# A nanobody against a molybdopterin synthase sulfur carrier subunit

A phenylalanine on a surface loop was the landmark of this site, and the starting nanobody gathered several side chains around it. The target was the sulfur carrier subunit of molybdopterin synthase, from the Terrabacteria group. All structures and effects on binding described here were computed, and none was tested in an experiment.

Target sequence: MATIRIPTPMRRYTNGERLITVTAGTLAAAIADLDRRFPGVRERLLDGEGQLHRFVSVFVGEEDVRLLQGLETPVDEQTEISIIPAMAGGGH

Starting nanobody: QVQLVESGGGLVQAGGSLRLSCTASGYSSPFHVMAWYRQAPGKERELVAAITIFGLTEYADSVKGRFTISRDNTKNTVSLQMDSLKPEDTAVYYCNAQIITVRGLVAEHFWGQGTQVTVSS

The predicted pose of the binder on its target:
Amino acid sequence: MATIRIPTPMRRYTNGERLITVTAGTLAAAIADLDRRFPGVRERLLDGEGQLHRFVSVFVGEEDVRLLQGLETPVDEQTEISIIPAMAGGGH
Amino acid sequence: QVQLVESGGGLVQAGGSLRLSCTASGYSSPFHVMAWYRQAPGKERELVAAITIFGLTEYADSVKGRFTISRDNTKNTVSLQMDSLKPEDTAVYYCNAQIITVRGLVAEHFWGQGTQVTVSS
């Protein structure tokens, strides 16, 4: 199981939870597991083509997954996944 | 300490062009996002364009096709090429840079002083 750290602006979509334990494997599998437990969260992270939104950053440890394998980035039980919306464009 | 300095503003006739530039100092790594915002008198500050460290861009609908954002990560410089300018583009334009703090799950914003762009009809 890996851990996803939820930023404050997104906690309304996880019933206020800050840390969510998810399936290990890939980042894609972890996001799918998160959405199964909190329906609607996937759309906050992925666009209609199934790719990360341009201004949502996802880190595995200290590395942006765009520098790794993106959604195919491996995650294991020692992995912390951090979700950071990097720009508040138009979104007050 | 991070400092952002804008240049390239000024007075231009409608249909003209300007290129804004912004250089950041006080941070040795590339910023995760660099952006341009603008604020006209009596209006709220609005996003004009943004570009990530990976070159991914976003534009306000009102400037799509007319404005082009670009960045040079080695110099921590962001530019805004503004073509086909309209009087409605008159505003103070602010440079913005963002650093992701992973431990805090936040993007920290840094702002320039702003540069005036005036488009005469």

Residues are numbered sequentially along each chain, without an antibody numbering scheme. At the start, the binder's V33, A50, T52 and E58 surrounded that phenylalanine, target F55. The tip of CDR2 reached target D64, R66 and L67, while CDR3 lay across the strands carrying target R5, F59, S82 and I84. Each trial made one or two swaps in the binder and was compared with the parent, the best design up to that point.

## Trial 1: T52N

T52 in CDR2 rested against target F55. With asparagine there, predicted binding was essentially unchanged, and the parent was kept. N52 held the F55 contact and added a hydrogen bond to the backbone of target R54. Such a bond may only repay the cost of taking the amide out of water.

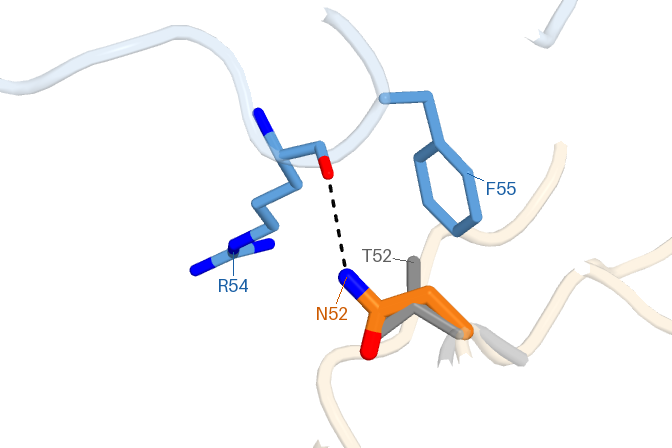
T52N beside target R54 and F55, with the old side chain gray, the new one orange and target residues blue, as in all close-ups. Dashes in these pictures mark polar contacts in a single prediction; the description keeps to bonds found in a majority of the models.

## Trial 2: S28T/T57I

S28 in CDR1 had no steady contact with the target, and T57 in CDR2 made a backbone hydrogen bond to target R54. The double swap was a better predicted binder and became the parent.

T28 stayed clear of the target, and I57 kept the backbone bond. The new contacts appeared along the target's C-terminal tail: binder Y37 met G90, binder H109 packed against M87, and binder Q98 bonded to the M87 backbone. The binder may have settled slightly differently, but neither swap can be credited alone.

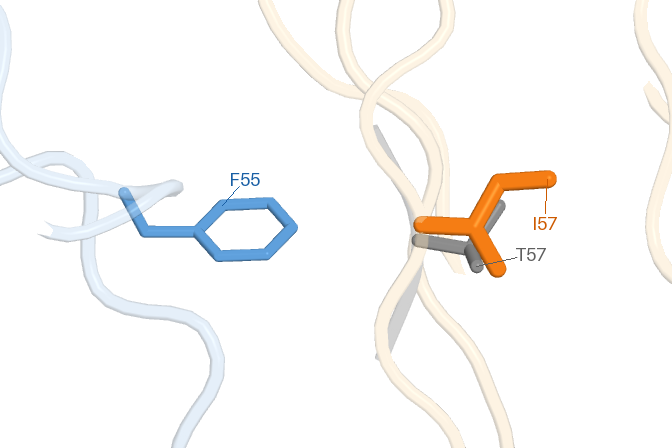
T57I shown with target F55.

## Trial 3: T101V/L105P

Both positions were in CDR3, where T101 only grazed target I84 and L105 lay against target R5, P7, S82 and I84. The pair produced a large predicted loss and was dropped. No reliable binding arrangement emerged. Proline shortens the side chain and constrains the backbone, making it the likelier cause, though T101V was not tested separately.

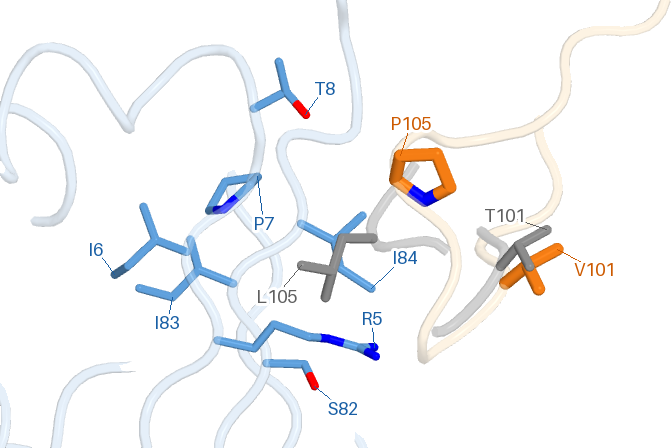
L105P and T101V with target R5, I6, P7, T8, S82, I83 and I84.

## Trial 4: E58G

E58 in CDR2 packed against target F55. The modelled interaction got stronger with glycine, and the swap was carried forward.

G58 only brushed target R54 and F55, and binder V33 and H109 lost their packing on target F55 and M87, respectively. The contacts therefore did not explain the gain. Removing a charged side chain from beside an aromatic ring may have helped, as may glycine's backbone freedom.

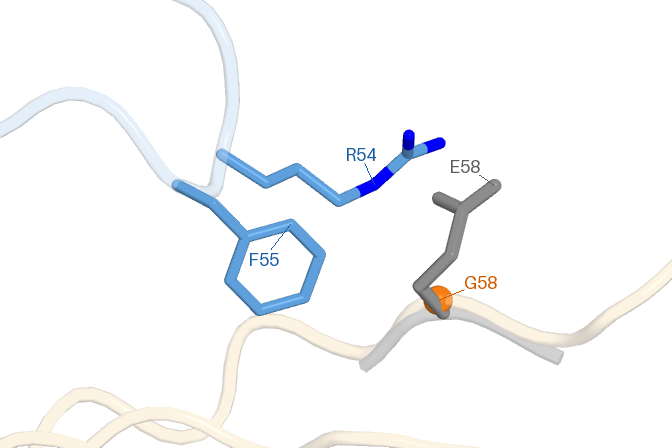
E58G next to target R54 and F55.

## Trial 5: A50D

A50 in CDR2 touched both F55 and M87 of the target. The aspartate variant was expected to be a much weaker binder, so alanine stayed. The complex could not be modelled with confidence. A carboxylate between these nonpolar side chains would probably lose its water without finding a partner.

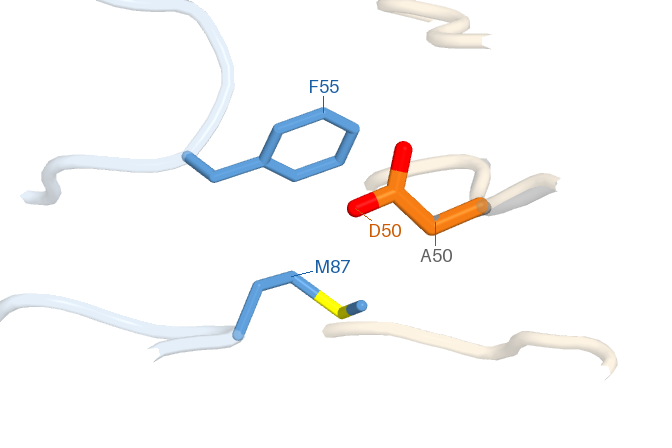
A50D laid onto the earlier design's pose, with target F55 and M87.

## Trial 6: I57L/V102T

I57 made the backbone bond to target R54. V102 in CDR3 made a backbone bond to target R5 and packed against target F59 and I84. This variant was predicted to bind worse and was set aside.

Both backbone bonds survived. T102 kept F59, traded I84 for target S82 and hydrogen-bonded to target E62, while binder Y37 gained a bond to the backbone of target A88. The added polar contacts may not have offset the poorer nonpolar fit, although I57L could also have been responsible.

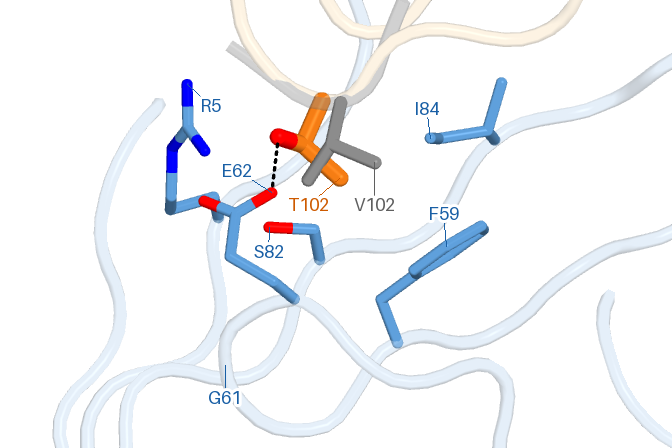
V102T among target R5, F59, G61, E62, S82 and I84.

## Trial 7: L56W

L56 in CDR2 lay against two target arginines, R54 and R66. Tryptophan made the modelled interaction far weaker, and the parent stood. W56 kept R54 but lost R66, and binder H32 gained a hydrogen bond to target S57. Although tryptophan often stacks well on arginine, its rigid ring apparently could not fit against both as leucine had.

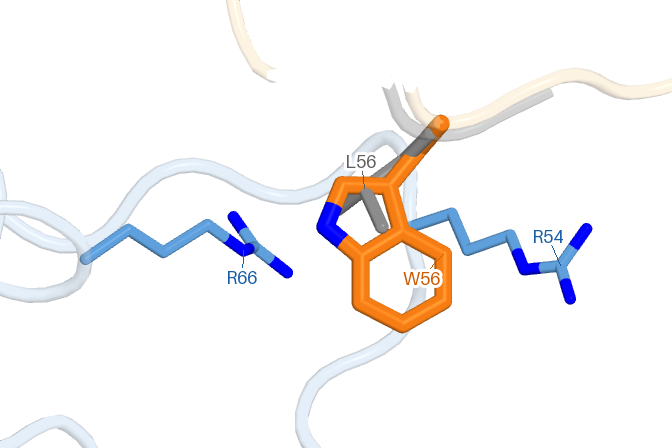
L56W with target R54 and R66.

## Trial 8: I100D

I100 in CDR3 covered target F59 and I84. Aspartate brought a steep predicted loss and was not kept. The model found no dependable placement for the binder, probably because the swap both removed hydrophobic packing and pressed a charge against a nonpolar patch.

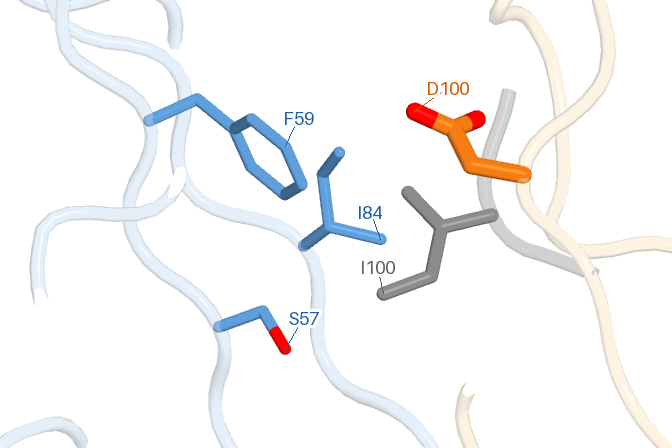
I100D superimposed on the earlier design's pose, near target S57, F59 and I84.

## Trial 9: I51T

I51 in CDR2 made only glancing contact with target F55. The threonine variant was a far poorer predicted binder and was discarded. Its position on the target was uncertain, which so slight a contact could not explain. This residue usually points into a nanobody's core, so isoleucine may have been supporting the shape of CDR2.

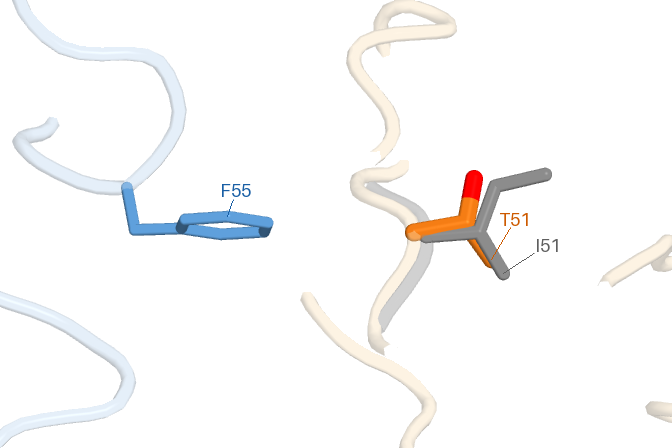
I51T laid onto the earlier design's pose, beside target F55.

## Trial 10: V102Y

V102 sat against target F59 and I84, with its backbone bonded to target R5. With tyrosine, the design was predicted to bind much worse, and valine was retained. No convincing complex formed in the model. A large ring probably could not fit while the CDR3 backbone stayed close to R5.

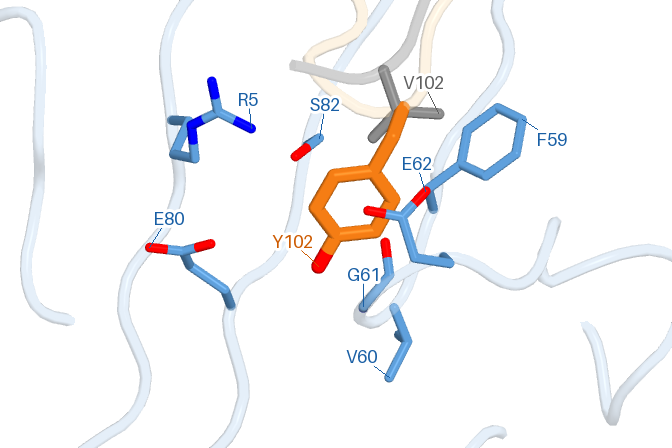
V102Y placed on the earlier design's pose, with target R5, F59, V60, G61, E62, E80 and S82.

## Trial 11: F54L

Binder F54, at the tip of CDR2, packed against target D64, R66 and L67. The result was a large predicted loss, leaving the parent in place. L54 still touched R66 and L67 but no longer reached D64. Hydrophobicity alone was evidently not enough, and a flat ring may fit this surface better than a branched chain.

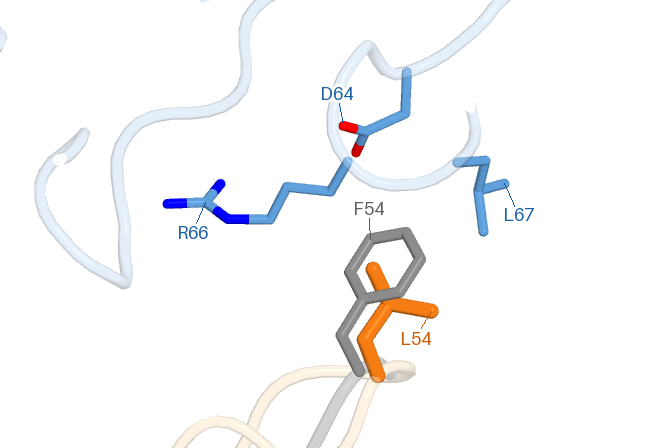
F54L facing target D64, R66 and L67.

## Trial 12: L105M

L105 in CDR3 contacted target R5, P7 and S82. The methionine variant was expected to be a far weaker binder and went no further. It could not be placed reliably on the target. Methionine is similarly nonpolar but longer, unbranched and more flexible, so this result and the earlier proline variant suggested that leucine's particular shape mattered.

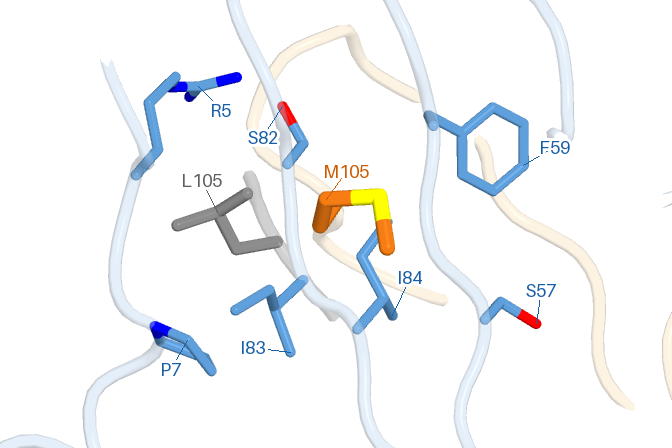
L105M laid onto the earlier design's pose, with target R5, P7, S57, F59, S82, I83 and I84.

## Trial 13: L56G/I57A

L56 packed against target R54 and R66, and its neighbor I57 made the backbone bond to R54. The modelled interaction got much weaker, and both swaps were dropped. The binder had no well-defined pose. Trimming these side chains may have removed the arginine packing and loosened CDR2, but their separate effects were unknown.

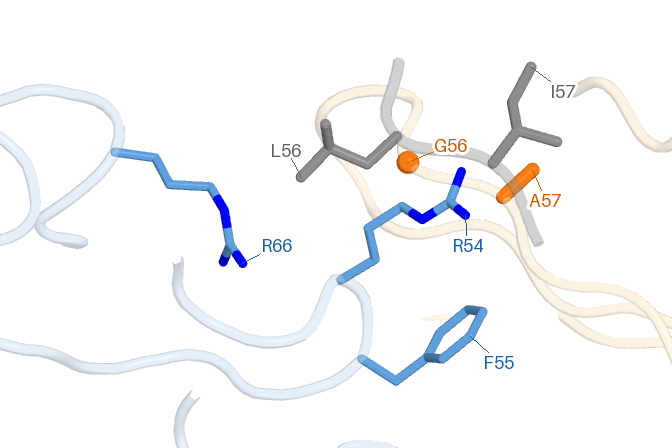
L56G and I57A with target R54, F55 and R66.

## Trial 14: G58N

G58 lay just within reach of target R54 and F55. Asparagine gave a much poorer predicted binder, so glycine remained. No trustworthy complex was obtained. Since both glutamate and asparagine fared worse than glycine, this spot may disfavor a polar side chain or need a flexible backbone. Why asparagine cost so much was unclear.

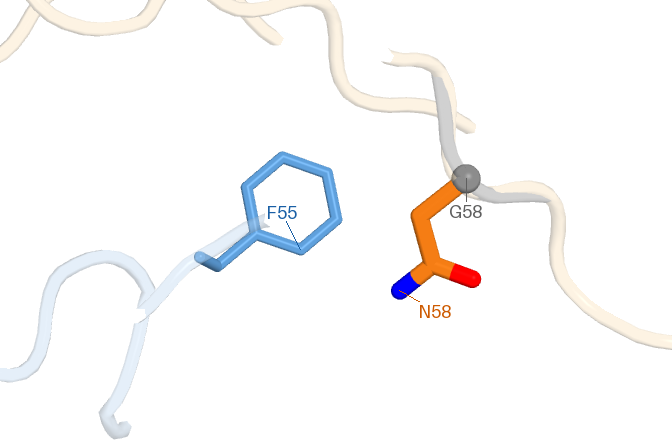
G58N superimposed on the earlier design's pose, next to target F55.

## Trial 15: Q98V

Q98, near the base of CDR3, by then only skimmed target A86 and M87. Valine gave a predicted gain, and this design became the parent.

V98 itself only grazed A86. Binder Y37, however, now packed against target A88 and bonded to its backbone, and binder L105 reached target I6. Binder V102 lost its packing on target I84, as did binder A107 on target A86. The smaller, nonpolar residue may have let the target's tail settle against the framework.

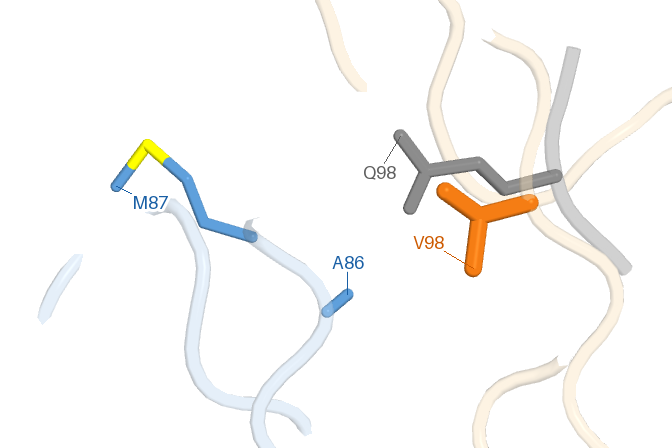
Q98V near target A86 and M87.

## Trial 16: A107Y

A107 in CDR3 lightly touched target I84, P85 and A86. The tyrosine variant was predicted to bind far worse and was not adopted. Y107 did pack against I84, but binder L105 lost target I6 and P7. The added bulk probably pushed the loop away from contacts it already had.

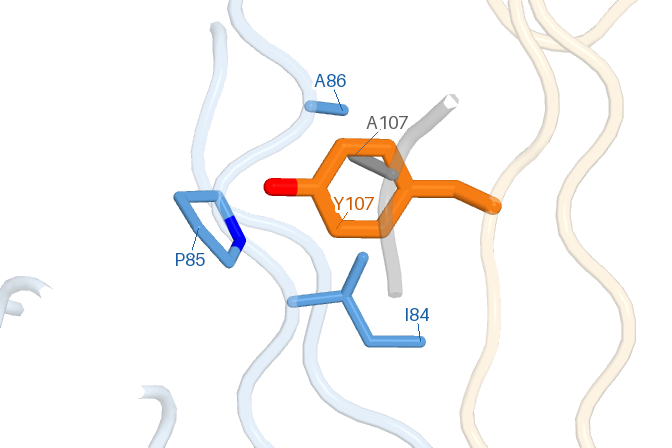
A107Y alongside target I84, P85 and A86.

## Trial 17: F54H

Binder F54 lay across target D64, R66 and L67. Histidine left the modelled interaction about as strong as before, and the parent was kept. H54 preserved this packing and added a hydrogen bond to D64. Set beside the leucine result, this suggested that a flat ring mattered more here than hydrophobicity.

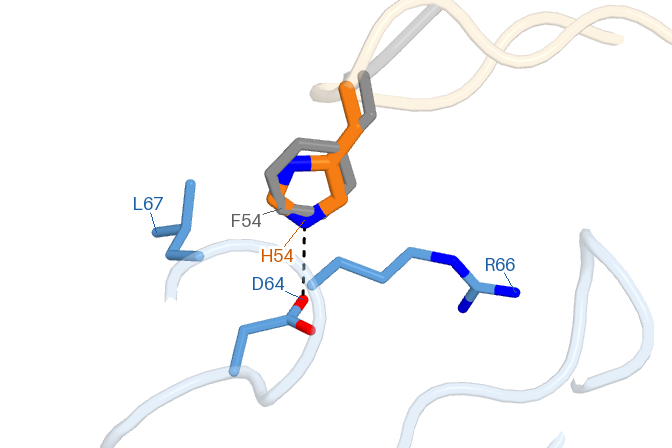
F54H facing target D64, R66 and L67.

## Trial 18: A107M

A107 sat at the fringe of target I84, P85 and A86. Methionine caused a large predicted loss, and alanine was retained. The model did not settle on a credible complex. A flexible chain had now fared poorly as well as a rigid ring, which pointed to a lack of room.

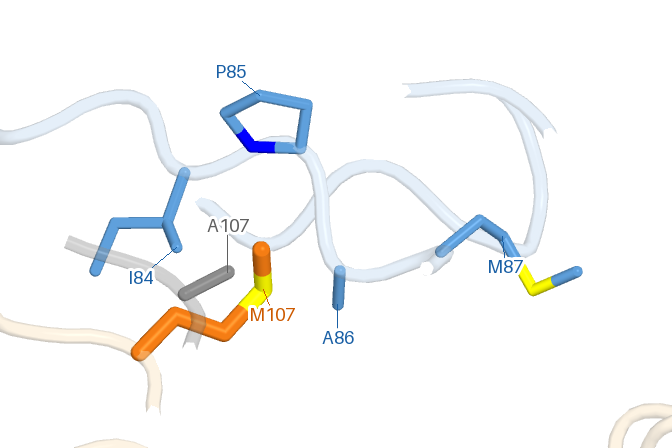
A107M laid onto the earlier design's pose, with target I84, P85, A86 and M87.

## Trial 19: V102F

V102 packed against target F59 and kept its backbone bond to target R5. With phenylalanine, the design was expected to be a much weaker binder, so the parent stood.

F102 touched target F59 and E62, but the backbone bonds from both binder 102 and R103 to target R5 were gone. Binder L105 also lost target I6 and P7. As with tyrosine, the ring probably displaced CDR3 from the strand.

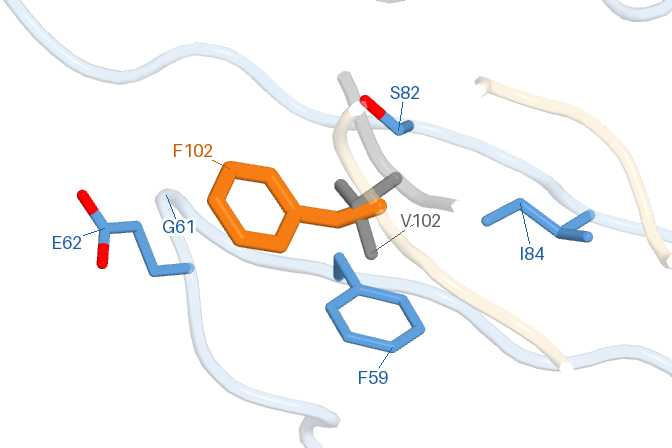
V102F among target F59, G61, E62, S82 and I84.

## The best design

The best design came from trial 15 and carried S28T/T57I/E58G/Q98V. It was predicted to bind far better than the starting nanobody, and its interface was modelled with confidence.

Final nanobody: QVQLVESGGGLVQAGGSLRLSCTASGYTSPFHVMAWYRQAPGKERELVAAITIFGLIGYADSVKGRFTISRDNTKNTVSLQMDSLKPEDTAVYYCNAVIITVRGLVAEHFWGQGTQVTVSS

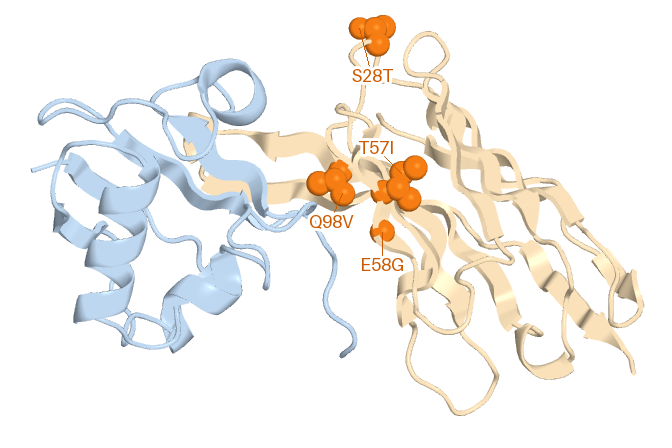
The whole final complex, with the target pale blue, the binder pale orange and side chains that differ from the start as orange spheres.

## What this target wants from a binder

Around target F55, the predictions favored compact, uncharged side chains at binder V33, A50 and T52, with asparagine tolerated at 52 and glycine preferred at 58. Binder I51 appeared to support this region. CDR2 did best with a flat ring at 54, phenylalanine or histidine, against target D64, R66 and L67. It also favored leucine at 56 against target R54 and R66, while the backbone of binder 57 bonded to R54.

On the target's strands, the models favored closely fitted aliphatic residues in CDR3: I100 on target F59 and I84, V102 on F59, and L105 across target R5, I6, P7, S82 and I84. These accompanied backbone bonds from binder V102 and R103 to target R5. The target's M87 and A88 were held by binder Y37, L47, H109 and W111, with valine preferred to glutamine at nearby position 98.

The predictions argued against aspartate at binder 50 or 100, aromatic rings at 56 or 102, bulk at 107, and even the mild-looking swaps I51T, F54L, G58N and L105M. Extra hydrogen bonds did not by themselves bring a predicted gain. The improvements came from swaps at the margins of the interface that left its main packing residues in place.